The target is antibiotic biosynthesis monooxygenase from Bifidobacterium.

Target sequence: MQTILTKCRIKPGKEALAHEWMHFLADHLEEGNATLPDEGVYIETWFLSEEPEGLWMYTYTIVDDVEVQQKQFKHSAHTIDDKHKAYMKECVDYDNIVMLKPSVTLGDYSVFGR

Starting nanobody, numbered sequentially rather than by an antibody scheme: QVQLVESGGGSVQPGESLRLSCQASGRNFKDLDMAWYRQAPGKQRELVARILILGITFYGDSAWGRFTISRDNTRNTVYLQMTSLNVEDTAVYYCNGRRVNYYYGAVIEEYWGRGTQVTVSS

Co-folded model of the target and the binder:
């Protein structure tokens, strides 16, 4: 099980579209949640942050195996993922992306196992 | 220090495939975020594909759906599999490596190869 935080810059001029993208995900929670088991994803949380260099998107993920997740997402048959990928292509500046590893995680995981 | 050496470039016809390799020297290749960039004559260098230390991949607009980046940490090598090549893919392709402080998300060092020429012509 891996905990991953990815931060990436939103392309300048695409800030409104990035907010639209987050509203799209929020409006389709049931469909989006249904894609997660095939990818081995337990939790995926998205943040938008206005910073001095521009708008940044942070994605916090708890996943079984990120290499498996990448394969499953690439070959996903879920129609919601087509729209999601279109937003990614339009909004994300992949020249400005970094991954962060957790320094420490504290938690009461029993609340999720009920 | 890390040194990066590209290979596999060459001349191909439109529609053909080509596989580029980048061999890294030095320790801790598995801790580098790797990428392929390209630069066509008279154009700015652009990102083609990026692969992070955990195998997470990203693709530039020009590569979407046609190219695949992969890495082999046991051989200190990153690959770019290019398919459905067209004349606009003609460029010098550069291997890139970035060492990141994963606790602050900052690039500490960046390494570039010398490039390998890819030419697509009929």
């Amino acid at each position: 099980m891996q905990t991953i935080l990815t931060k990436c810059r939103i392309k300048p001029g695409k800030e409104a579209l990035a907010h639209e993208w987050m509203h799209f995900l929020a409006d389709h929670l049931e469909e989006g949640n249904a894609t997660l088991p095939d990818e081995g994803v337990y939790i995926e949380t998205w943040f938008l942050s206005e910073e001095p260099e521009g708008l940044w998107m942070y994605t916090y993920t708890i996943v079984d195996d990120v290499e498996v997740q990448q394969k499953q997402f690439k070959h996903s048959a879920h129609t919601i993922d087509d729209k999601h990928k279109a937003y990614m292509k339009e909004c994300v500046d992949y020249d400005n992306i970094v991954m962060l590893k957790p320094s420490v995680t504290l938690g009461d995981y029993s609340v999720f196992g009920r | 220090q890390v040194q990066l050496v590209e290979s596999g470039g060459g001349s191909v016809q439109p529609g053909e495939s080509l596989r580029l390799s980048c061999q890294a020297s030095g320790r801790n290749f598995k801790d580098l975020d790797m990428a392929w960039y390209r630069q066509a004559p008279g154009k700015q260098r652009e990102l083609v594909a990026r692969i992070l230390i955990l195998g997470i991949t990203f693709y530039g607009d020009s590569a979407w759906g046609r190219f695949t980046i992969s890495r082999d940490n046991t051989r200190n090598t990153v690959y770019l599999q290019m398919t459905s090549l067209n004349v606009e893919d003609t460029a010098v392709y550069y291997c890139n490596g970035r060492r990141v402080n994963y606790y602050y998300g900052a690039v500490i060092e960046e390494y570039w190869g010398r490039g390998t020429q890819v030419t697509v012509s009929s």

All structures and binding outcomes here are computed predictions, not laboratory measurements.

## Candidate 1

I53P and I56L alter CDR2, where Ile53 touches target Met99 and Ile56 touches target Ile4, Val66 and Gln70. The prediction is that the pair strengthens binding, and it becomes the incumbent. Pro53 stays on Met99, Leu56 bridges Val66 and Met99, and binder Asp31 gains a salt bridge to target Lys101. Proline may stiffen the loop, but neither change is isolated.

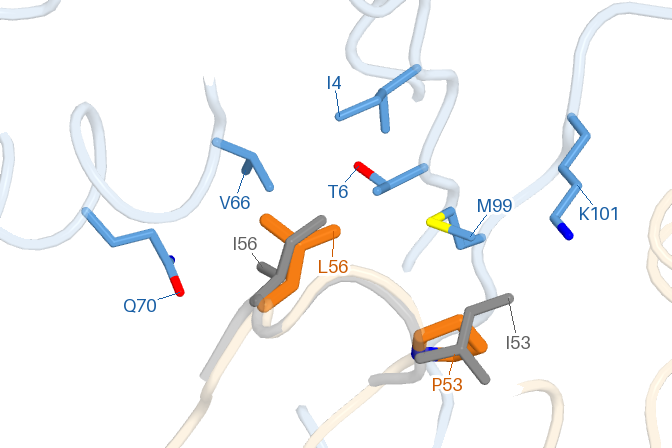
I53P and I56L near target Ile4, Val66 and Met99, with old side chains gray, new ones orange and target residues blue. The close-ups each come from a single predicted structure, whose polar contacts are dashed; the text counts only contacts that most of the models share.

## Candidate 2

L54M, G55V, T57I and F58N rework CDR2. Leu54 contacts target Ile4 and Met99, Gly55 grazes Gln70, Thr57 hydrogen-bonds to Gln70 through its backbone, and Phe58 rests against Tyr94 and Ile97. With these swapped in, the nanobody is predicted to bind far more weakly. No reliable complex emerges, and lost aromatic packing is one possible cause.

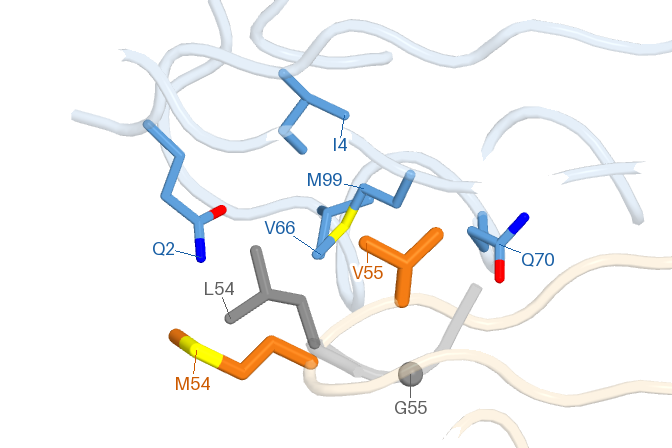
L54M and G55V overlaid on the incumbent's pose, near target Ile4, Gln70 and Met99.

## Candidate 3

G105R replaces a CDR3 glycine that grazes target Lys7, Val98 and Leu100. With it, the nanobody may well bind much less tightly, as the model finds no dependable placement. Arginine could crowd the site, repel Lys7 or disfavor a backbone shape that glycine allows.

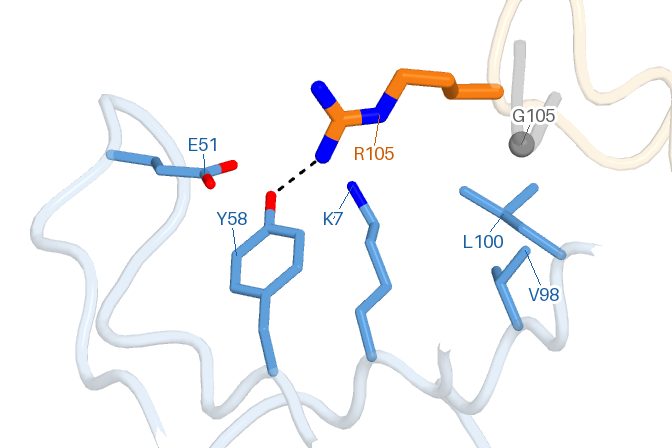
G105R near target Lys7, Val98 and Leu100.

## Candidate 4

R50Y, L54I, Y102W and Y103N span CDR2 and CDR3. Arg50 forms a salt bridge with target Asp95 and hydrogen-bonds to the Tyr94 backbone, while Leu54 touches Ile4 and Met99. Tyr102 contacts target Met99 and pairs backbones with Lys101, and Tyr103 touches Ser103. Placed in the incumbent, the set shifts predicted binding very unfavorably. The binding mode is unresolved, and removing Arg50's charge is a plausible contributor.

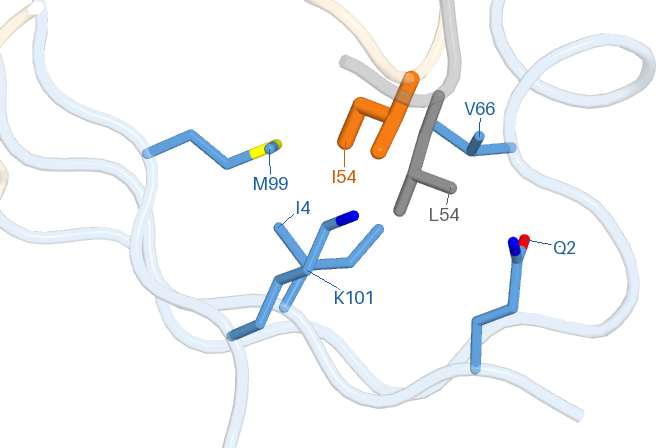
L54I near target Ile4, Val66 and Met99.

## Candidate 5

F58Y and Y103N replace the ring against target Tyr94 and Ile97 and the one against Ser103. The expectation is that binding stays about the same, so the incumbent stands. Tyr58 keeps both partners, while Asn103 only brushes target Leu100. The binder's Tyr103 ring appears dispensable.

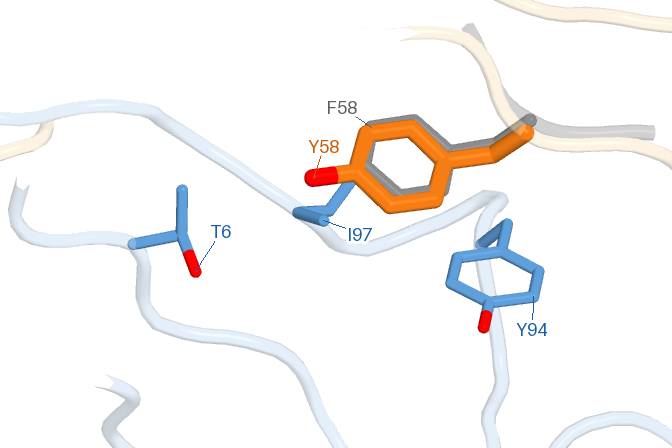
F58Y beside target Tyr94 and Ile97.

## Candidate 6

K30S, F58Y, Y102H and Y104V touch all three CDRs. Lys30 has no stable partner, Phe58 meets target Tyr94 and Ile97, Tyr102 meets Met99 and Lys101, and Tyr104 brushes Leu100. Swapping them in gives a stronger predicted binder, and all four carry forward. The new residues keep their predecessors' contacts, while binder Tyr103 gains target Lys101 and Pro102. Smaller neighbors may let it settle there, though no change can take sole credit.

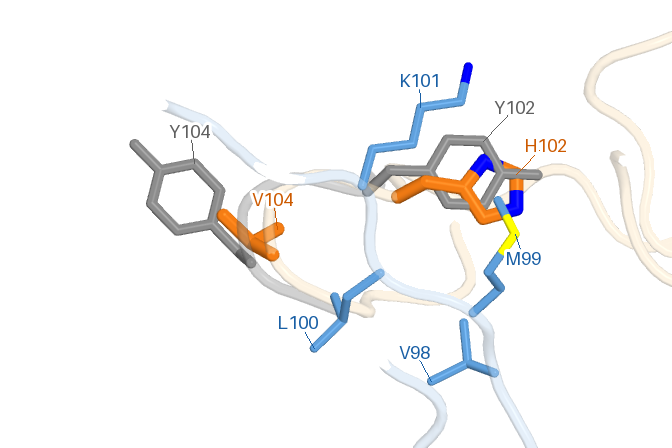
Y102H and Y104V along target Val98 to Lys101.

## Candidate 7

R50L and L56F replace the arginine bonded to target Tyr94 and Asp95 and the leucine against Val66 and Met99. With both, the nanobody is expected to bind less tightly. Phe56 adds target Ile4, but Leu50 only skims Tyr94 and Ile97, and binder Arg98 loses its hydrogen bond to the Asp95 backbone. The lost polar bonds probably outweigh the extra packing.

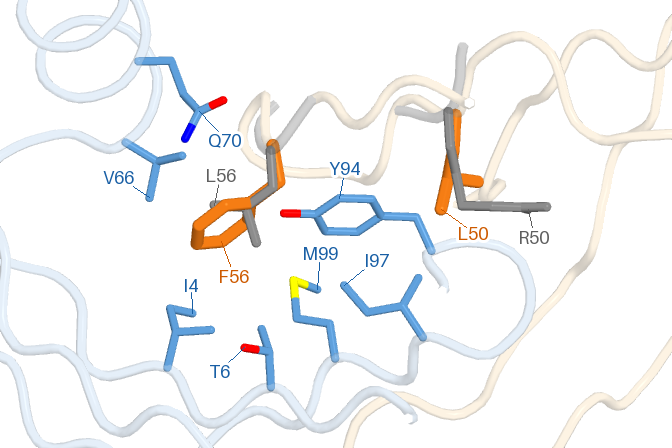
R50L and L56F near target Tyr94, Ile97, Ile4, Val66 and Met99.

## Candidate 8

G55Y and L56T alter a glycine that skims target Val66 and Gln70 and the leucine against Val66 and Met99. In the incumbent, they shift modelled binding sharply downward, leaving no credible pose. Tyrosine may be too bulky beside the target helix, or threonine too short and polar to replace leucine.

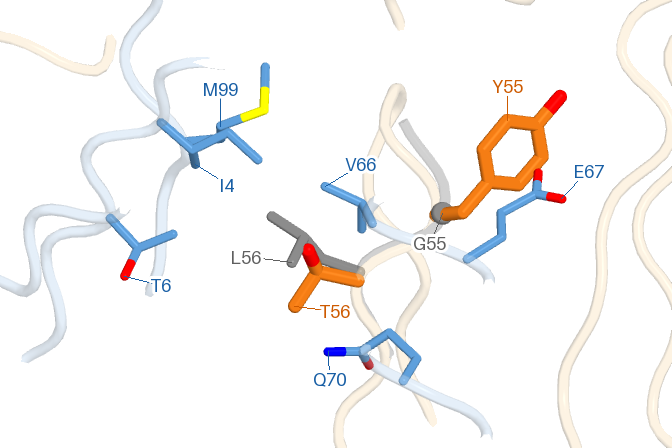
G55Y and L56T overlaid on the incumbent's pose, near target Val66, Glu67, Gln70 and Met99.

## Candidate 9

D31R, L54I, Y58H and V104A come together. Asp31 now lacks a stable partner, Leu54 contacts target Ile4 and Met99, Tyr58 contacts Tyr94 and Ile97, and Val104 brushes Leu100. The prediction is that binding weakens greatly. Without a reliable complex the cause is uncertain, though two hydrophobic contact points are altered at once.

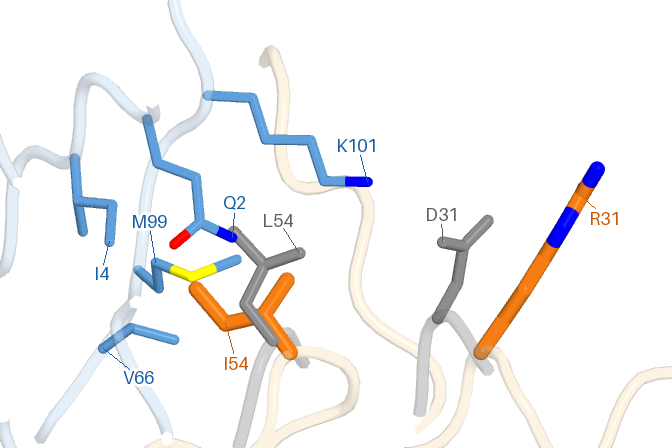
L54I and D31R, with target Ile4, Met99 and Lys101.

## Candidate 10

L52K and H102M replace a leucine skimming target Ile97 to Met99 and a histidine that touches Met99 and pairs backbones with Lys101. Their introduction yields a far weaker predicted binder with no settled placement. A charge beside this hydrophobic strand may be costly, as may losing the ring at binder position 102.

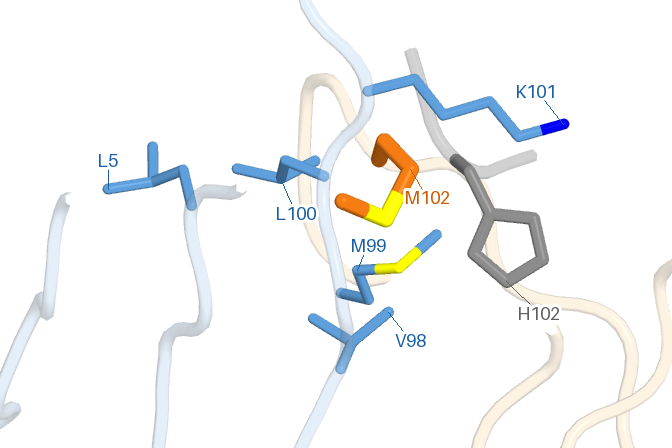
H102M overlaid on the incumbent's pose, near target Met99 and Lys101.

## Candidate 11

P53I reverts the proline against target Met99, alongside V104G, E109P and E110R in CDR3. Val104 brushes target Leu100, and neither glutamate has a stable partner. With this set, the nanobody is expected to bind much less tightly. Ile53 shifts to target Lys101, and binder His102 loses its Met99 and Lys101 contacts, including the backbone pairing. Distortion of CDR3 is a plausible reason.

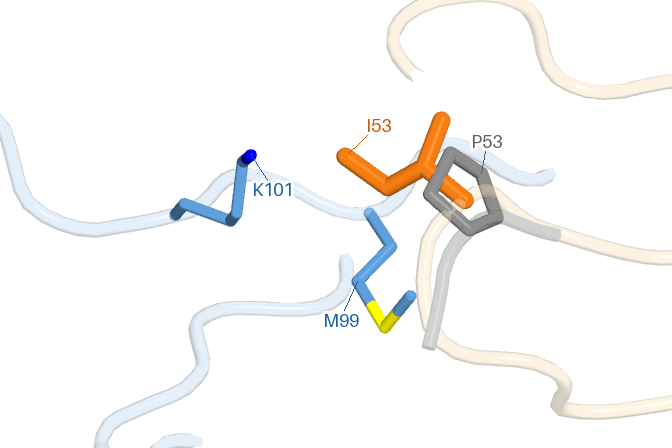
P53I near target Met99 and Lys101.

## Candidate 12

G55N adds a side chain where glycine skims target Val66 and Gln70. Placed in the incumbent, it shifts predicted binding favorably and is retained. Asn55 lies against target Glu67 and hydrogen-bonds to it, although binder His102 loses its packing against Met99. The new bond probably explains the gain, and asparagine also tolerates many backbone shapes typical of glycine.

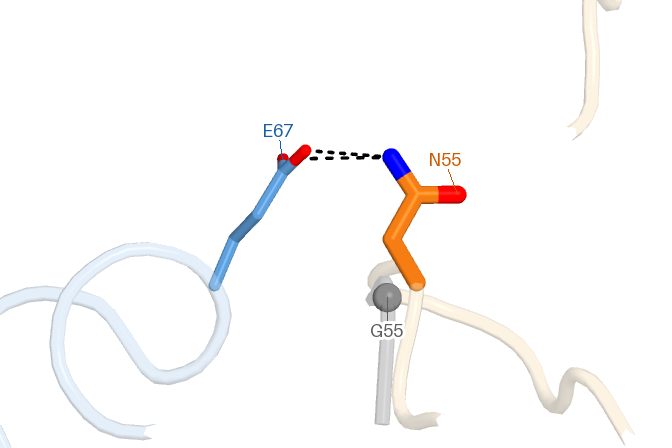
G55N beside target Glu67.

## Candidate 13

R50K keeps the positive charge at the position bonded to target Tyr94 and Asp95. The prediction is that it weakens binding. Lys50 hydrogen-bonds to both residues' backbones but forms no salt bridge, and binder Leu54 loses target Met99. Arginine's longer, forked side chain seems to matter beyond its charge.

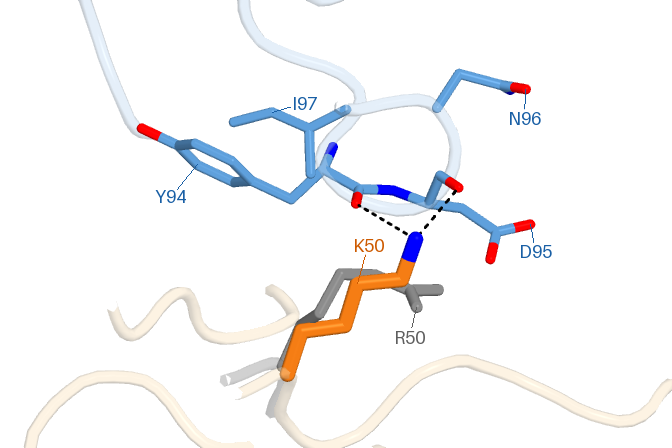
R50K near target Tyr94 and Asp95.

## Candidate 14

L52V, L54M, L56Q and Y59F alter CDR2. Leu52 touches target Ile97, Leu54 and Leu56 together cover Ile4, Val66, Gln70 and Met99, and Tyr59 skims Tyr94. With these swapped in, predicted binding is far weaker. No trustworthy pose remains, perhaps because three leucines leave the hydrophobic patch together.

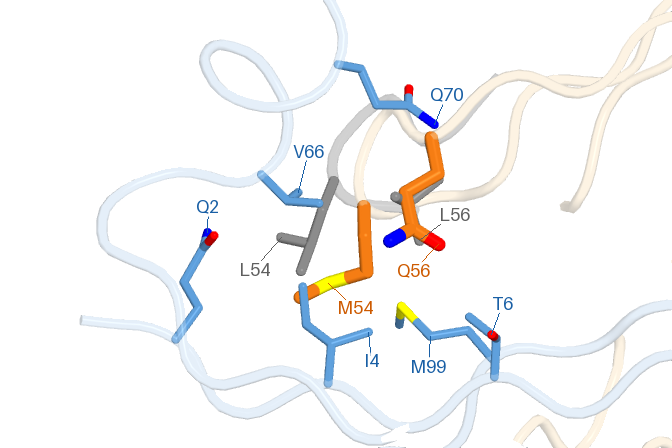
L54M and L56Q overlaid on the incumbent's pose, near target Ile4, Val66, Gln70 and Met99.

## Candidate 15

P53L, T57S, Y58F and H102Y affect four contact sites. Pro53 touches target Met99, Thr57 hydrogen-bonds to Gln70, Tyr58 meets Tyr94 and Ile97, and His102 bonds to the Met99 and Lys101 backbones. With them, the nanobody is expected to bind about as before, and the incumbent stays. Most packing and the backbone bonds to Gln70 and Lys101 persist, while the side-chain hydrogen bonds disappear. Small gains, such as binder Leu52 reaching Met99, may offset the losses.

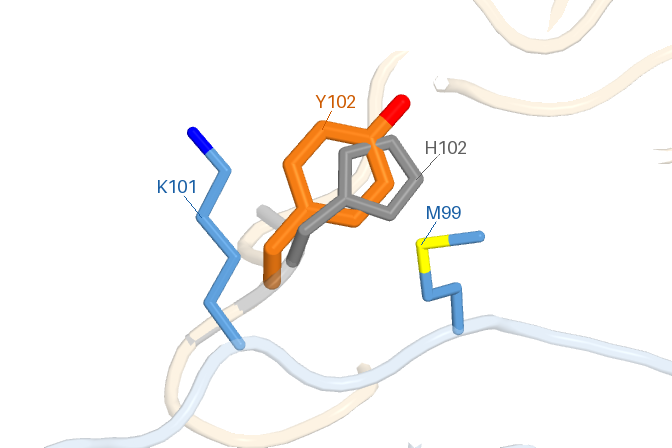
H102Y near target Met99 and Lys101.

## Candidate 16

D33W, L56V, Y59H and Y103R are combined. Asp33 skims target Ile97, Leu56 contacts Val66, Gln70 and Met99, Tyr59 skims Tyr94, and Tyr103 contacts Lys101 and Pro102. In the incumbent, they shift computed binding very unfavorably. The pose is unresolved, and tryptophan's bulk, valine's short reach or arginine's charge near Lys101 could each contribute.

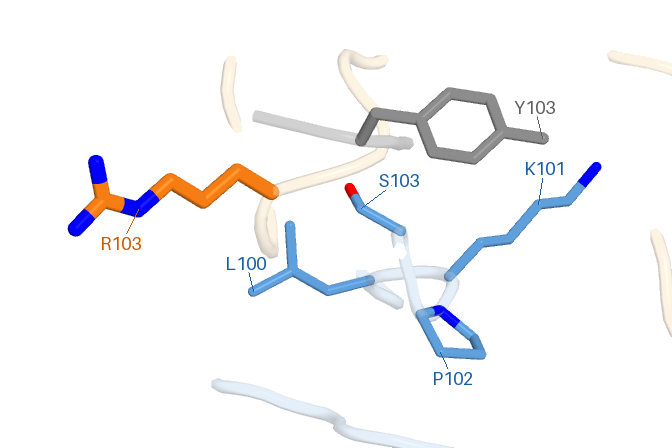
Y103R overlaid on the incumbent's pose, near target Leu100 to Ser103.

## Candidate 17

Y103V removes the ring against target Lys101 and Pro102. The prediction is that binding stays essentially unchanged, and the change is not kept. Val103 only brushes target Leu100, and binder Leu56 loses Gln70. The ring's contacts apparently add little, which casts doubt on their role in candidate 6.

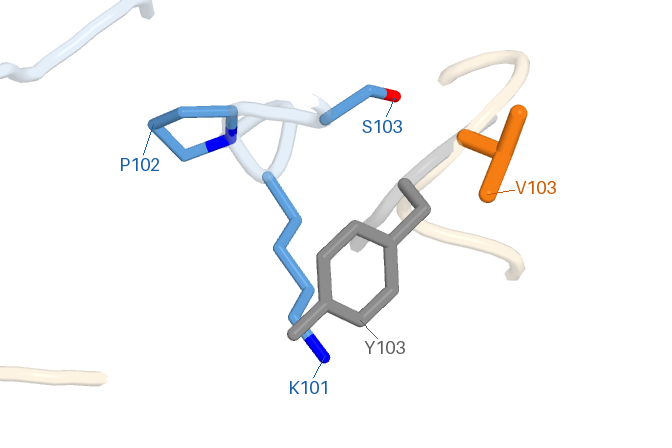
Y103V near target Lys101, Pro102 and Ser103.

## Final design

Candidate 12 is the overall best, carrying K30S, I53P, G55N, I56L, F58Y, Y102H and Y104V. It is predicted to bind far better than the starting nanobody, with moderate confidence in the interface.

Final sequence: QVQLVESGGGSVQPGESLRLSCQASGRNFSDLDMAWYRQAPGKQRELVARILPLNLTYYGDSAWGRFTISRDNTRNTVYLQMTSLNVEDTAVYYCNGRRVNHYVGAVIEEYWGRGTQVTVSS

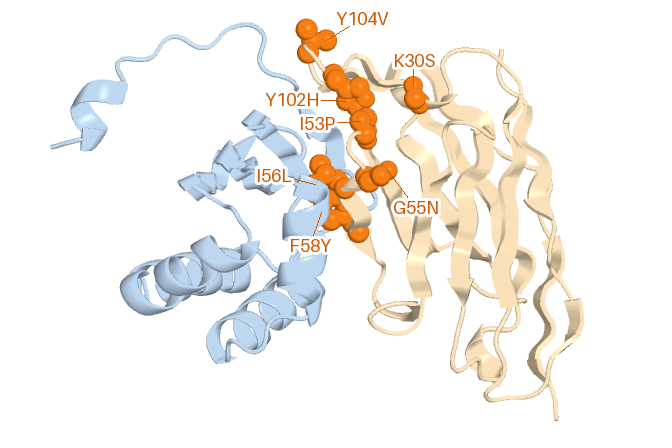
The final complex, target pale blue and binder pale orange, with side chains that differ from the start as orange spheres.

## What the predictions favor

The predictions favor a polar anchor on target Asp95, formed by binder Arg50, Arg98 and Tyr37. Only Arg50 is tested, and even lysine falls short there.

The hydrophobic surface of target Ile4, Val66, Ile97 and Met99 suits leucines at binder positions 52, 54 and 56, with phenylalanine or tyrosine at 58 against Tyr94 and Ile97. Every candidate that replaces Leu54, or puts a polar or shorter residue at 56, fares far worse, though always with other changes present.

Asn55, bonded to target Glu67, is the only gain traced to a single change. The backbones of binder residues 57 and 102 bond to target Gln70 and Lys101, respectively. Histidine or tyrosine serves at 102, while 103 tolerates smaller neutral residues.

The predictions argue against arginine in place of Gly105 and, less certainly, against a charge at 52, tyrosine or valine at 55, and changes that pull CDR3 away from target Lys101.